# Changing a nanobody against a Ferrimonas host attachment protein

Target, the host attachment protein from Ferrimonas: MPDTWVLVADSCHARFFTNEQASGPIVEQYALTNPSGRLHRGDIVSDRQGHNRKGDMGHEAKAQQEGISRFASSVCETLEQARNEGELGKLYVVAPPQFLGELRKHQSTPLQKHVAQELGKNLATSDVDTIRDALPNRL

Starting nanobody, numbered sequentially along the chain: QVQLVESGGGLVQAGGSLRLSCAASGISFSNYILAWYRQDPGKQRALVARIIGNFAPKYDDSVKGRFTISRDNAKNTVHLQMNSLKPEDTAVYYCNAYDPVEKEDYWGQGTQVTVSS

Here is the predicted structure of the unmutated complex.
């Protein structure tokens, strides 16, 4: 049987885990980083006026969104490759709600059928035990 | 500036072995999809082996069981161990690193492998 996969991602990071035994651990196999994933509602004070200047920010915001969309596409391409090669079993997706939306835009119908559950949490930089504890006991 | 440098090619008799190496500068291999391609005269480059992260590698059917791709992230290198070589394996071999986020390929200059009868 193909392994269960867990994707843990946000707009900046995507980490791919596999699980061989339903109640067992997850093992990180691959990661992608998106340097273009941050500019809006970021880790800096979001109420500062620089975020509200549409004229100067238009090109940066559009470039950031294109970068996020491209990143979601690249993440989905990795999953599609695994699916096409018979390596993808059930898929759990852990990501903030906005990025879950981006991922869905790039998922083919057959890939969507592999998704067992989505969790709207940002655990992309969390340790593996924290991630495992957030998932169902049996995957 | 990104540079990939292959080494380890050469002339070998059928049944012999070679180990190709590819060293990178300007990038860190850890996040890249790494591959070896071959090119026959007048043809497009063809995938020989590919490795993604710590997943099991994938091989062209003609080389399964004879060739092994491996990576060494600490040395920033990727290797192709070529055993039980056949005259049909004669080609120019290229190292490839693909950035799936930026969708960019980087290529080495190629190394000739010649297998004599």
């Amino acid at each position: 049987m193909p392994d269960t996969w867990v994707l843990v991602a946000d707009s900046c990071h995507a980490r791919f885990f596999t699980n061989e035994q339903a109640s067992g651990p997850i093992v990180e196999q691959y990661a992608l980083t998106n340097p273009s994933g941050r500019l809006h509602r970021g880790d800096i004070v979001s109420d500062r006026q620089g975020h509200n200047r549409k004229g100067d920010m238009g090109h940066e915001a559009k470039a950031q969104q294109e970068g996020i969309s491209r990143f979601a596409s690249s993440v989905c391409e990795t999953l599609e490759q695994a699916r096409n090669e018979g390596e993808l079993g059930k898929l759990y997706v852990v990501a903030p709600p906005q990025f879950l939306g981006e991922l869905r835009k790039h998922q083919s119908t057959p890939l969507q059928k592999h998704v067992a559950q989505e969790l709207g949490k940002n655990l992309a930089t969390s340790d593996v035990d924290t991630i495992r504890d957030a998932l169902p006991n049996r995957l | 500036q990104v540079q990939l440098v292959e080494s380890g090619g050469g002339l070998v008799q059928a049944g012999g072995s070679l180990r190709l190496s590819c060293a990178a500068s300007g990038i860190s291999f850890s996040n890249y999809i790494l591959a070896w391609y071959r090119q026959d005269p007048g043809k497009q480059r063809a995938l020989v082996a590919r490795i993604i992260g710590n997943f099991a590698p994938k091989y062209d059917d003609s080389v399964k069981g004879r060739f092994t791709i491996s990576r060494d992230n600490a040395k920033n290198t990727v290797h192709l161990q070529m055993n039980s070589l056949k005259p049909e394996d004669t080609a120019v071999y290229y190292c490839n690193a693909y950035d799936p986020v930026e969708k960019e390929d980087y290529w080495g200059q190629g190394t000739q492998v010649t297998v004599s009868s």

Every structure and binding outcome here comes from prediction rather than from experiment.

## Round 1: Ile33Trp

Q: What does tryptophan do in place of the binder's Ile33, in CDR1?

A: The variant is expected to be a stronger binder and becomes the reference. Isoleucine only grazes target Tyr30, whereas tryptophan hydrogen-bonds to that strand residue and lies against Glu77, Thr78 and Gln81 on the target's helix. The broad indole probably fills space between strand and helix. Binder Tyr98 and Lys103 also gain hydrogen bonds, to target Glu77 and Ser73, while binder Lys58, Pro100 and Val101 each lose a contact.

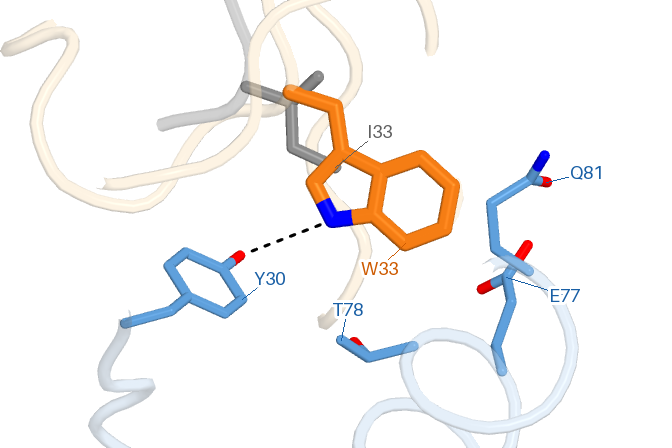
Ile33Trp, with the old side chain in gray, the new one in orange, and target Tyr30, Glu77, Thr78 and Gln81 in blue. These views use one predicted model apiece and draw its polar contacts as dashes; only those that persist from model to model count as bonds in the text.

## Round 2: Pro100Asp

Q: How does aspartate fare at binder position 100, in CDR3?

A: It is predicted to be very damaging. Proline rests against target Leu32. Aspartate keeps that contact and adds hydrogen bonds to target Ser74 and Thr78, but brings a negative charge close to target Glu77. Binder Asn31 also loses its backbone hydrogen bond to target Tyr30. Repulsion, perhaps with the loss of proline's rigidity, seems to outweigh the new bonds.

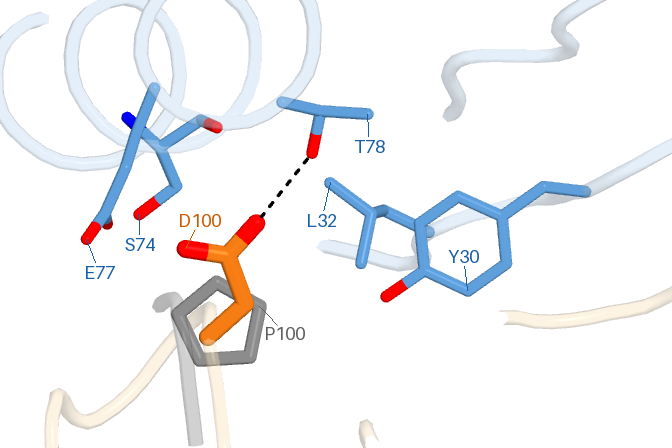
Pro100Asp with target Tyr30, Leu32, Ser74, Glu77 and Thr78.

## Round 3: Gly53Ile

Q: What follows when the binder's Gly53, in CDR2, becomes isoleucine?

A: A much weaker binder is expected. Glycine brushes target Gln29 and Tyr30, and with isoleucine the nanobody cannot be placed reliably. A branched side chain may crowd the target strand that neighboring binder Asn54 holds through a backbone hydrogen bond.

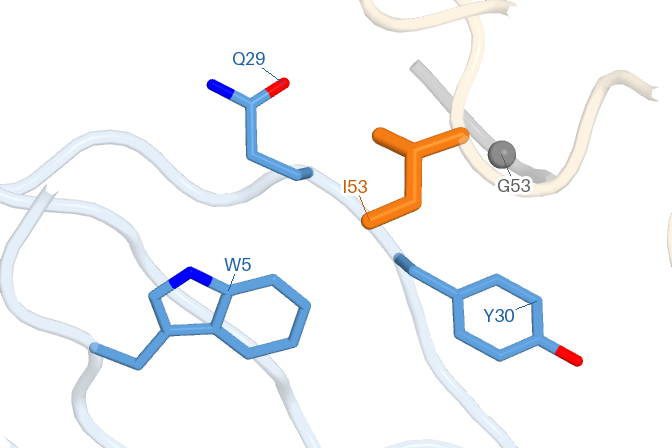
Gly53Ile, laid onto the earlier design's pose, with target Trp5, Gln29 and Tyr30.

## Round 4: Trp33Phe, Ile52Val and Pro100Gly

Q: What is the effect of three smaller residues, one in each CDR?

A: The combination is computed to be highly unfavorable, leaving no dependable model of the complex. Phenylalanine lacks the donor with which Trp33 can bond to target Tyr30, valine shortens the Ile52 side chain that meets the same tyrosine, and glycine removes the Pro100 ring beside target Leu32. Any of these could contribute.

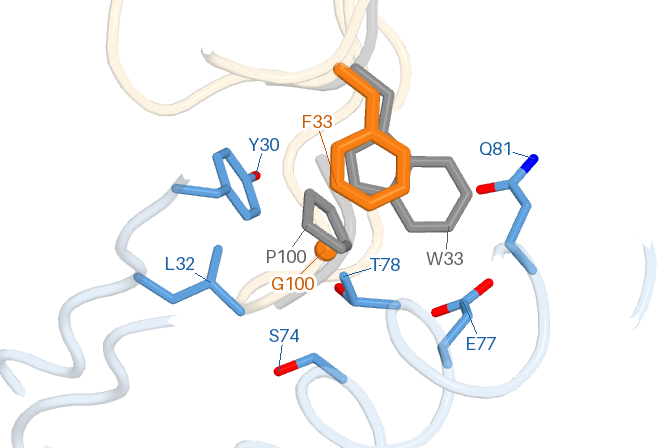
Trp33Phe and Pro100Gly with target Tyr30, Leu32, Ser74, Glu77, Thr78 and Gln81.

## Round 5: Tyr32Lys

Q: What happens with lysine in place of the binder's Tyr32, in CDR1?

A: This change is predicted to be advantageous, and the reference now carries Lys32 alongside Trp33. Neither tyrosine nor lysine makes lasting contact with the target, so the contacts do not explain the gain.

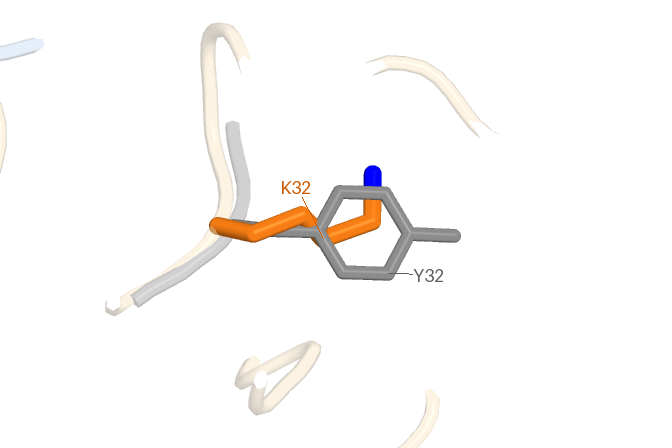
Tyr32Lys, with no target residue near enough to be drawn.

## Round 6: Gly53Phe

Q: How does an aromatic ring fare at binder position 53?

A: Phenylalanine is computed to be very unfavorable. Glycine's light touch on target Gln29 and Tyr30 gives way to an uncertain binding arrangement. A flat ring seems no easier to accommodate here than a branched chain.

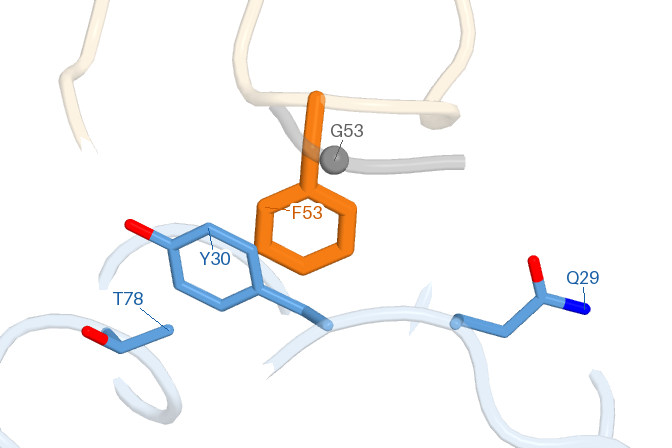
Gly53Phe with target Gln29, Tyr30 and Thr78.

## Round 7: Glu102Trp

Q: What comes of replacing the binder's Glu102, in CDR3, with tryptophan?

A: The change is predicted to be tolerated, with about the same result as the reference, which keeps Glu102. Glutamate only skims target Arg70, while tryptophan leans against target Pro35, His40 and Arg70. Covering more surface does not necessarily improve a design.

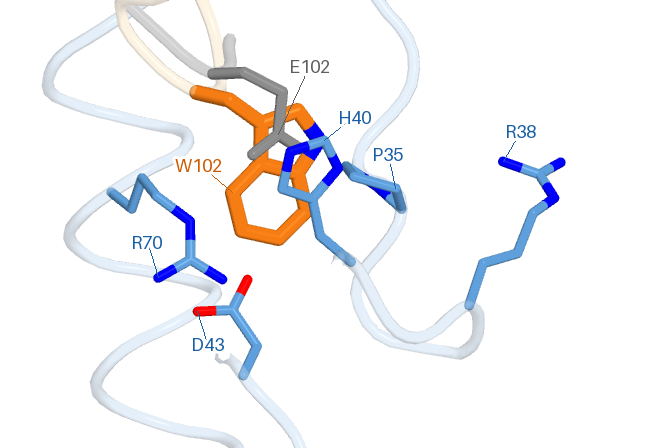
Glu102Trp with target Pro35, Arg38, His40, Asp43 and Arg70.

## Round 8: Tyr98Phe

Q: What does removing the hydroxyl from the binder's Tyr98, in CDR3, do?

A: The variant is expected to be a weaker binder. Tyrosine both rests against target Glu77 and hydrogen-bonds to it, whereas phenylalanine hardly reaches it. Elsewhere, binder Arg50 gains contact with target Gln81 and binder Phe55 loses contact with target Thr18. The missing hydroxyl, a good partner for a carboxylate, is the likeliest cause.

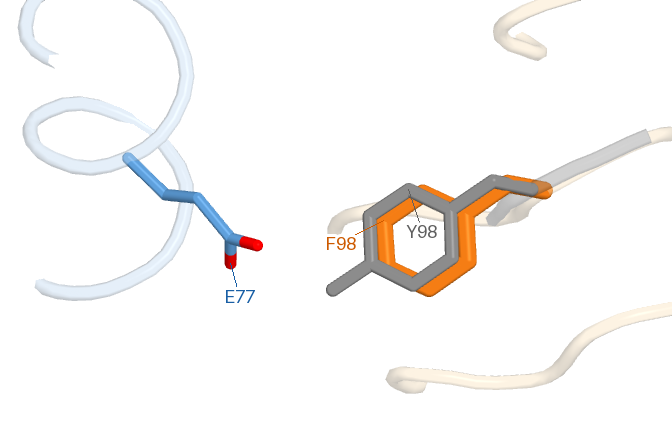
Tyr98Phe with target Glu77.

## Round 9: Asn31Asp, Phe55Arg and Lys58Ser

Q: How do these changes, one in CDR1 and two in CDR2, fare together?

A: They are computed to be favorable, and all three enter the reference. Asp31 retains asparagine's backbone hydrogen bond to target Tyr30. Phe55 lies against target Trp5, Thr18, Gln29 and Tyr30. Arginine keeps the Trp5 and Gln29 contacts, and adds contact with target Ala82, a hydrogen bond to Gln81 and a salt bridge with Glu87. Ser58 gives up most of lysine's contact with target Glu85, while binder Ile52 now also meets target Gln81.

Arginine's long stem and charged tip plausibly suit this partly nonpolar, partly acidic patch, but the gain cannot be assigned to any one change.

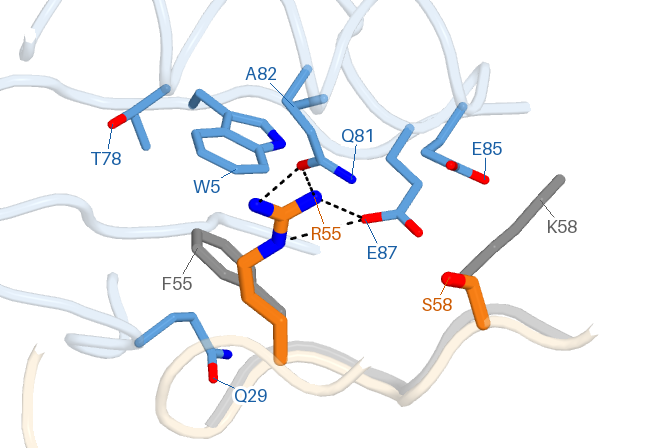
Phe55Arg and Lys58Ser with target Trp5, Gln29, Gln81, Ala82, Glu85 and Glu87.

## Round 10: Trp33Tyr

Q: What happens when the binder's Trp33 becomes tyrosine?

A: Tyrosine is predicted to be severely damaging, and the complex no longer has a trustworthy arrangement. Tryptophan bonds to target Tyr30 while covering Glu77, Thr78 and Gln81. Tyrosine can donate a hydrogen bond too, but its ring is smaller and its donor sits elsewhere. Together with the isoleucine and phenylalanine variants, this suggests that the indole's particular shape matters.

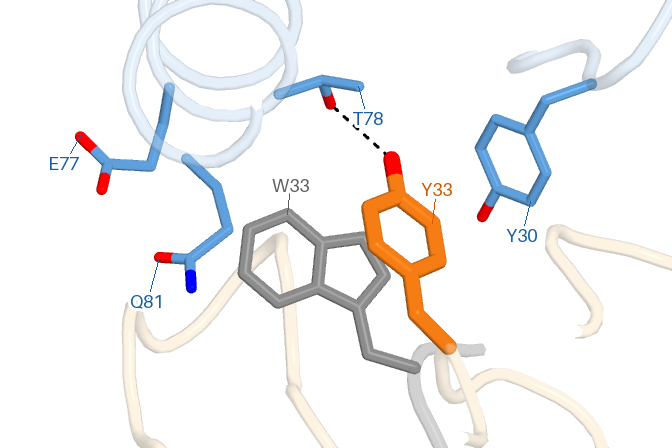
Trp33Tyr with target Tyr30, Glu77, Thr78 and Gln81.

## Round 11: Gly53Ala

Q: What does a single methyl group do at binder position 53?

A: Alanine, too, is expected to give a far weaker binder, with no reliable placement on the target. Glycine's slight contact with target Gln29 and Tyr30 understates its apparent importance. There may be no room for any side chain, or the loop may need backbone angles that only glycine adopts easily.

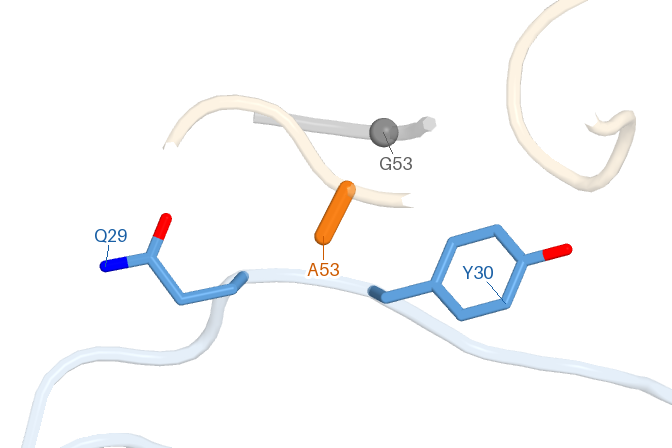
Gly53Ala with target Gln29 and Tyr30.

## Round 12: Asp31Tyr

Q: How does tyrosine compare with the binder's Asp31, in CDR1?

A: It is computed to be strongly unfavorable. The backbone hydrogen bond to target Tyr30 disappears, and the new ring meets target Pro25 instead. Binder Arg55 loses its salt bridge with target Glu87 and its contact with Ala82, and binder Pro100 leaves target Leu32. Since asparagine and aspartate both preserve the backbone bond, the bulky ring probably shifts how the nanobody sits.

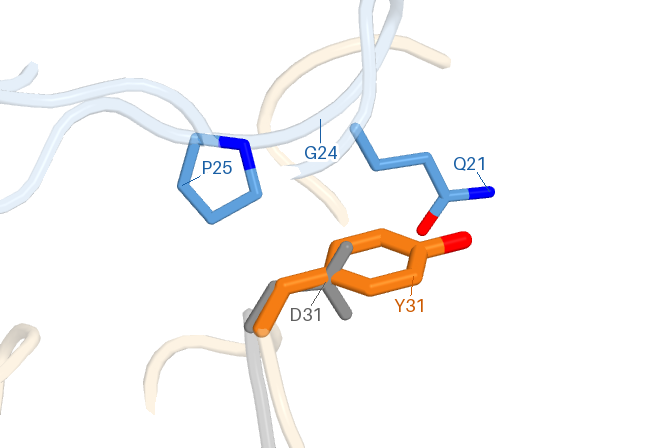
Asp31Tyr, with the old binder laid onto the new pose, beside target Gln21, Gly24 and Pro25.

## Round 13: Gly53Ser, Val101Thr and Glu102Leu

Q: What results from serine in CDR2 combined with threonine and leucine in CDR3?

A: The set is predicted to be very damaging, and its position on the target is unresolved. Threonine puts a hydroxyl where Val101 nestles against the nonpolar target residues Leu32 and Phe71, and leucine replaces a glutamate that has no stable contact. Earlier rounds make the loss of Gly53 a likely cause, so little can be concluded about the other two changes.

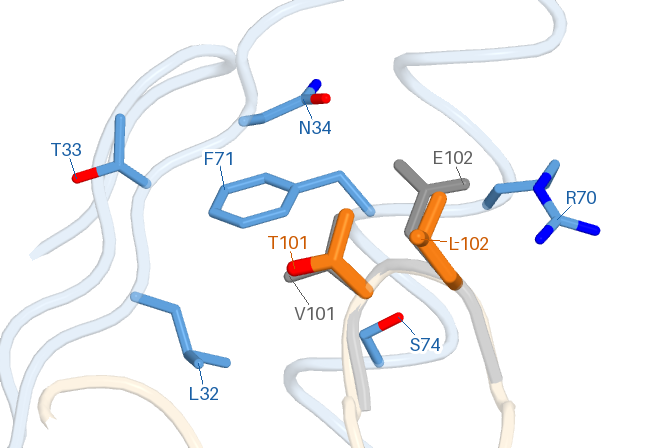
Val101Thr and Glu102Leu, laid onto the earlier design's pose, with target Leu32, Arg70, Phe71 and Ser74.

## Round 14: Ile52Tyr, Pro100Ile and Glu102Gln

Q: What do larger residues at binder positions 52 and 100 do alongside a neutral one at 102?

A: A far weaker binder is expected, and no convincing complex emerges. Tyrosine may crowd the spot where Ile52 meets target Tyr30 and Gln81. Isoleucine may reshape the loop where Pro100 touches target Leu32 and bonds through its backbone to Ser74. Glutamine removes a charge that has no consistent partner. These effects cannot be separated.

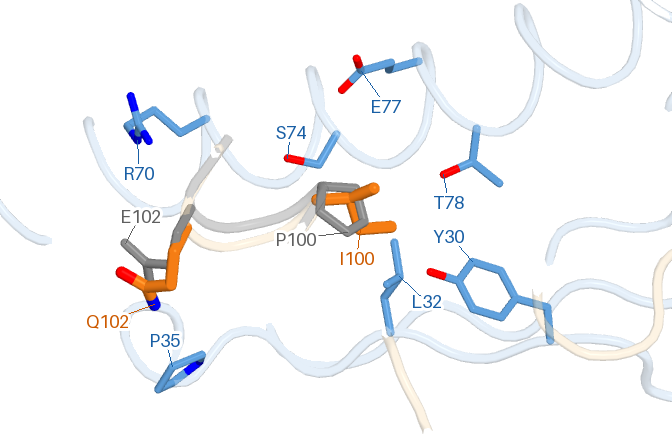
Pro100Ile and Glu102Gln, laid onto the earlier design's pose, with target Leu32, Arg70, Ser74 and Glu77.

## Round 15: Glu102Arg

Q: What happens when the charge at binder position 102 is reversed?

A: Arginine is computed to be highly unfavorable, leaving the binding arrangement in doubt. Glu102 has no lasting contact to lose, but target Arg70 is nearby. Repulsion between the two arginines is a possible explanation, consistent with the large but neutral tryptophan being tolerated.

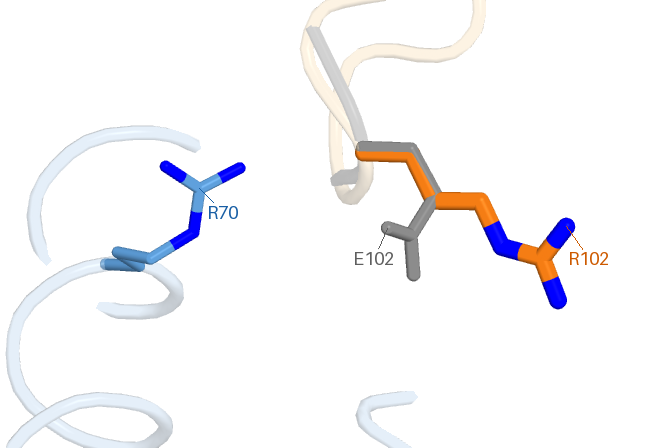
Glu102Arg, laid onto the earlier design's pose, with target Arg70.

## Round 16: Arg55Asp

Q: How does aspartate fare in place of the binder's Arg55, in CDR2?

A: The swap is predicted to be severely damaging, and the nanobody cannot be positioned with confidence. Arginine spans target Trp5, Gln29 and Ala82, bonds to Gln81 and pairs with Glu87. Aspartate is probably too short to cover this patch, as phenylalanine and arginine can, and its charge would repel Glu87.

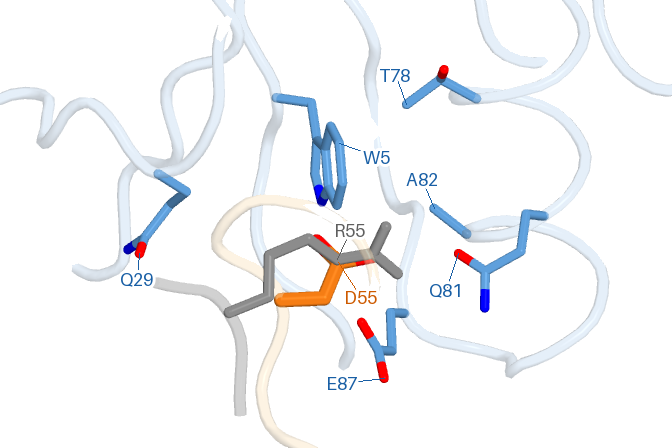
Arg55Asp, laid onto the earlier design's pose, with target Trp5, Gln29, Gln81, Ala82 and Glu87.

## The resulting design

The best design is the reference from round 9, carrying Asn31Asp, Tyr32Lys, Ile33Trp, Phe55Arg and Lys58Ser. It is expected to be a much stronger binder than the starting nanobody, and its interface is predicted with confidence.

Its sequence is: QVQLVESGGGLVQAGGSLRLSCAASGISFSDKWLAWYRQDPGKQRALVARIIGNRAPSYDDSVKGRFTISRDNAKNTVHLQMNSLKPEDTAVYYCNAYDPVEKEDYWGQGTQVTVSS

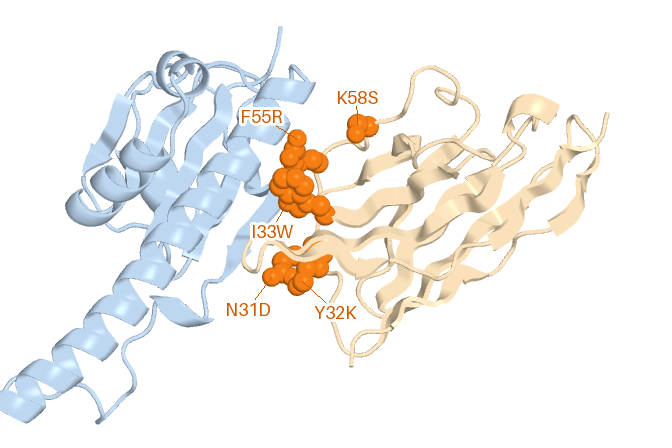
The whole final complex, with the target in pale blue, the binder in pale orange, and side chains that differ from the start as orange spheres.

## What this target wants from a binder

The predictions favor a binder that grips both the target strand from Gln29 to Leu32 and the adjoining helix. Tryptophan at binder position 33 bridges the two, helped by Ile52. Along the strand, the preferred arrangement has backbone hydrogen bonds from binder Asn54 and a small polar residue at 31, with glycine at 53. Binder Pro100 and Val101 supply compact nonpolar cover for target Leu32, with the valine also reaching Phe71.

The target's acidic residues are best met, in these models, by donors and positive charges: binder Tyr98 and Lys103 for Glu77, Arg50 for Glu85, and Arg55 for Glu87. Lysine is favored over tyrosine at binder position 32, for reasons the contacts do not reveal.

The predictions argue against any side chain at binder position 53, a smaller ring at 33, a bulky ring at 31, loss of the hydroxyl at 98, a negative charge at 55 or 100, and a positive charge at 102.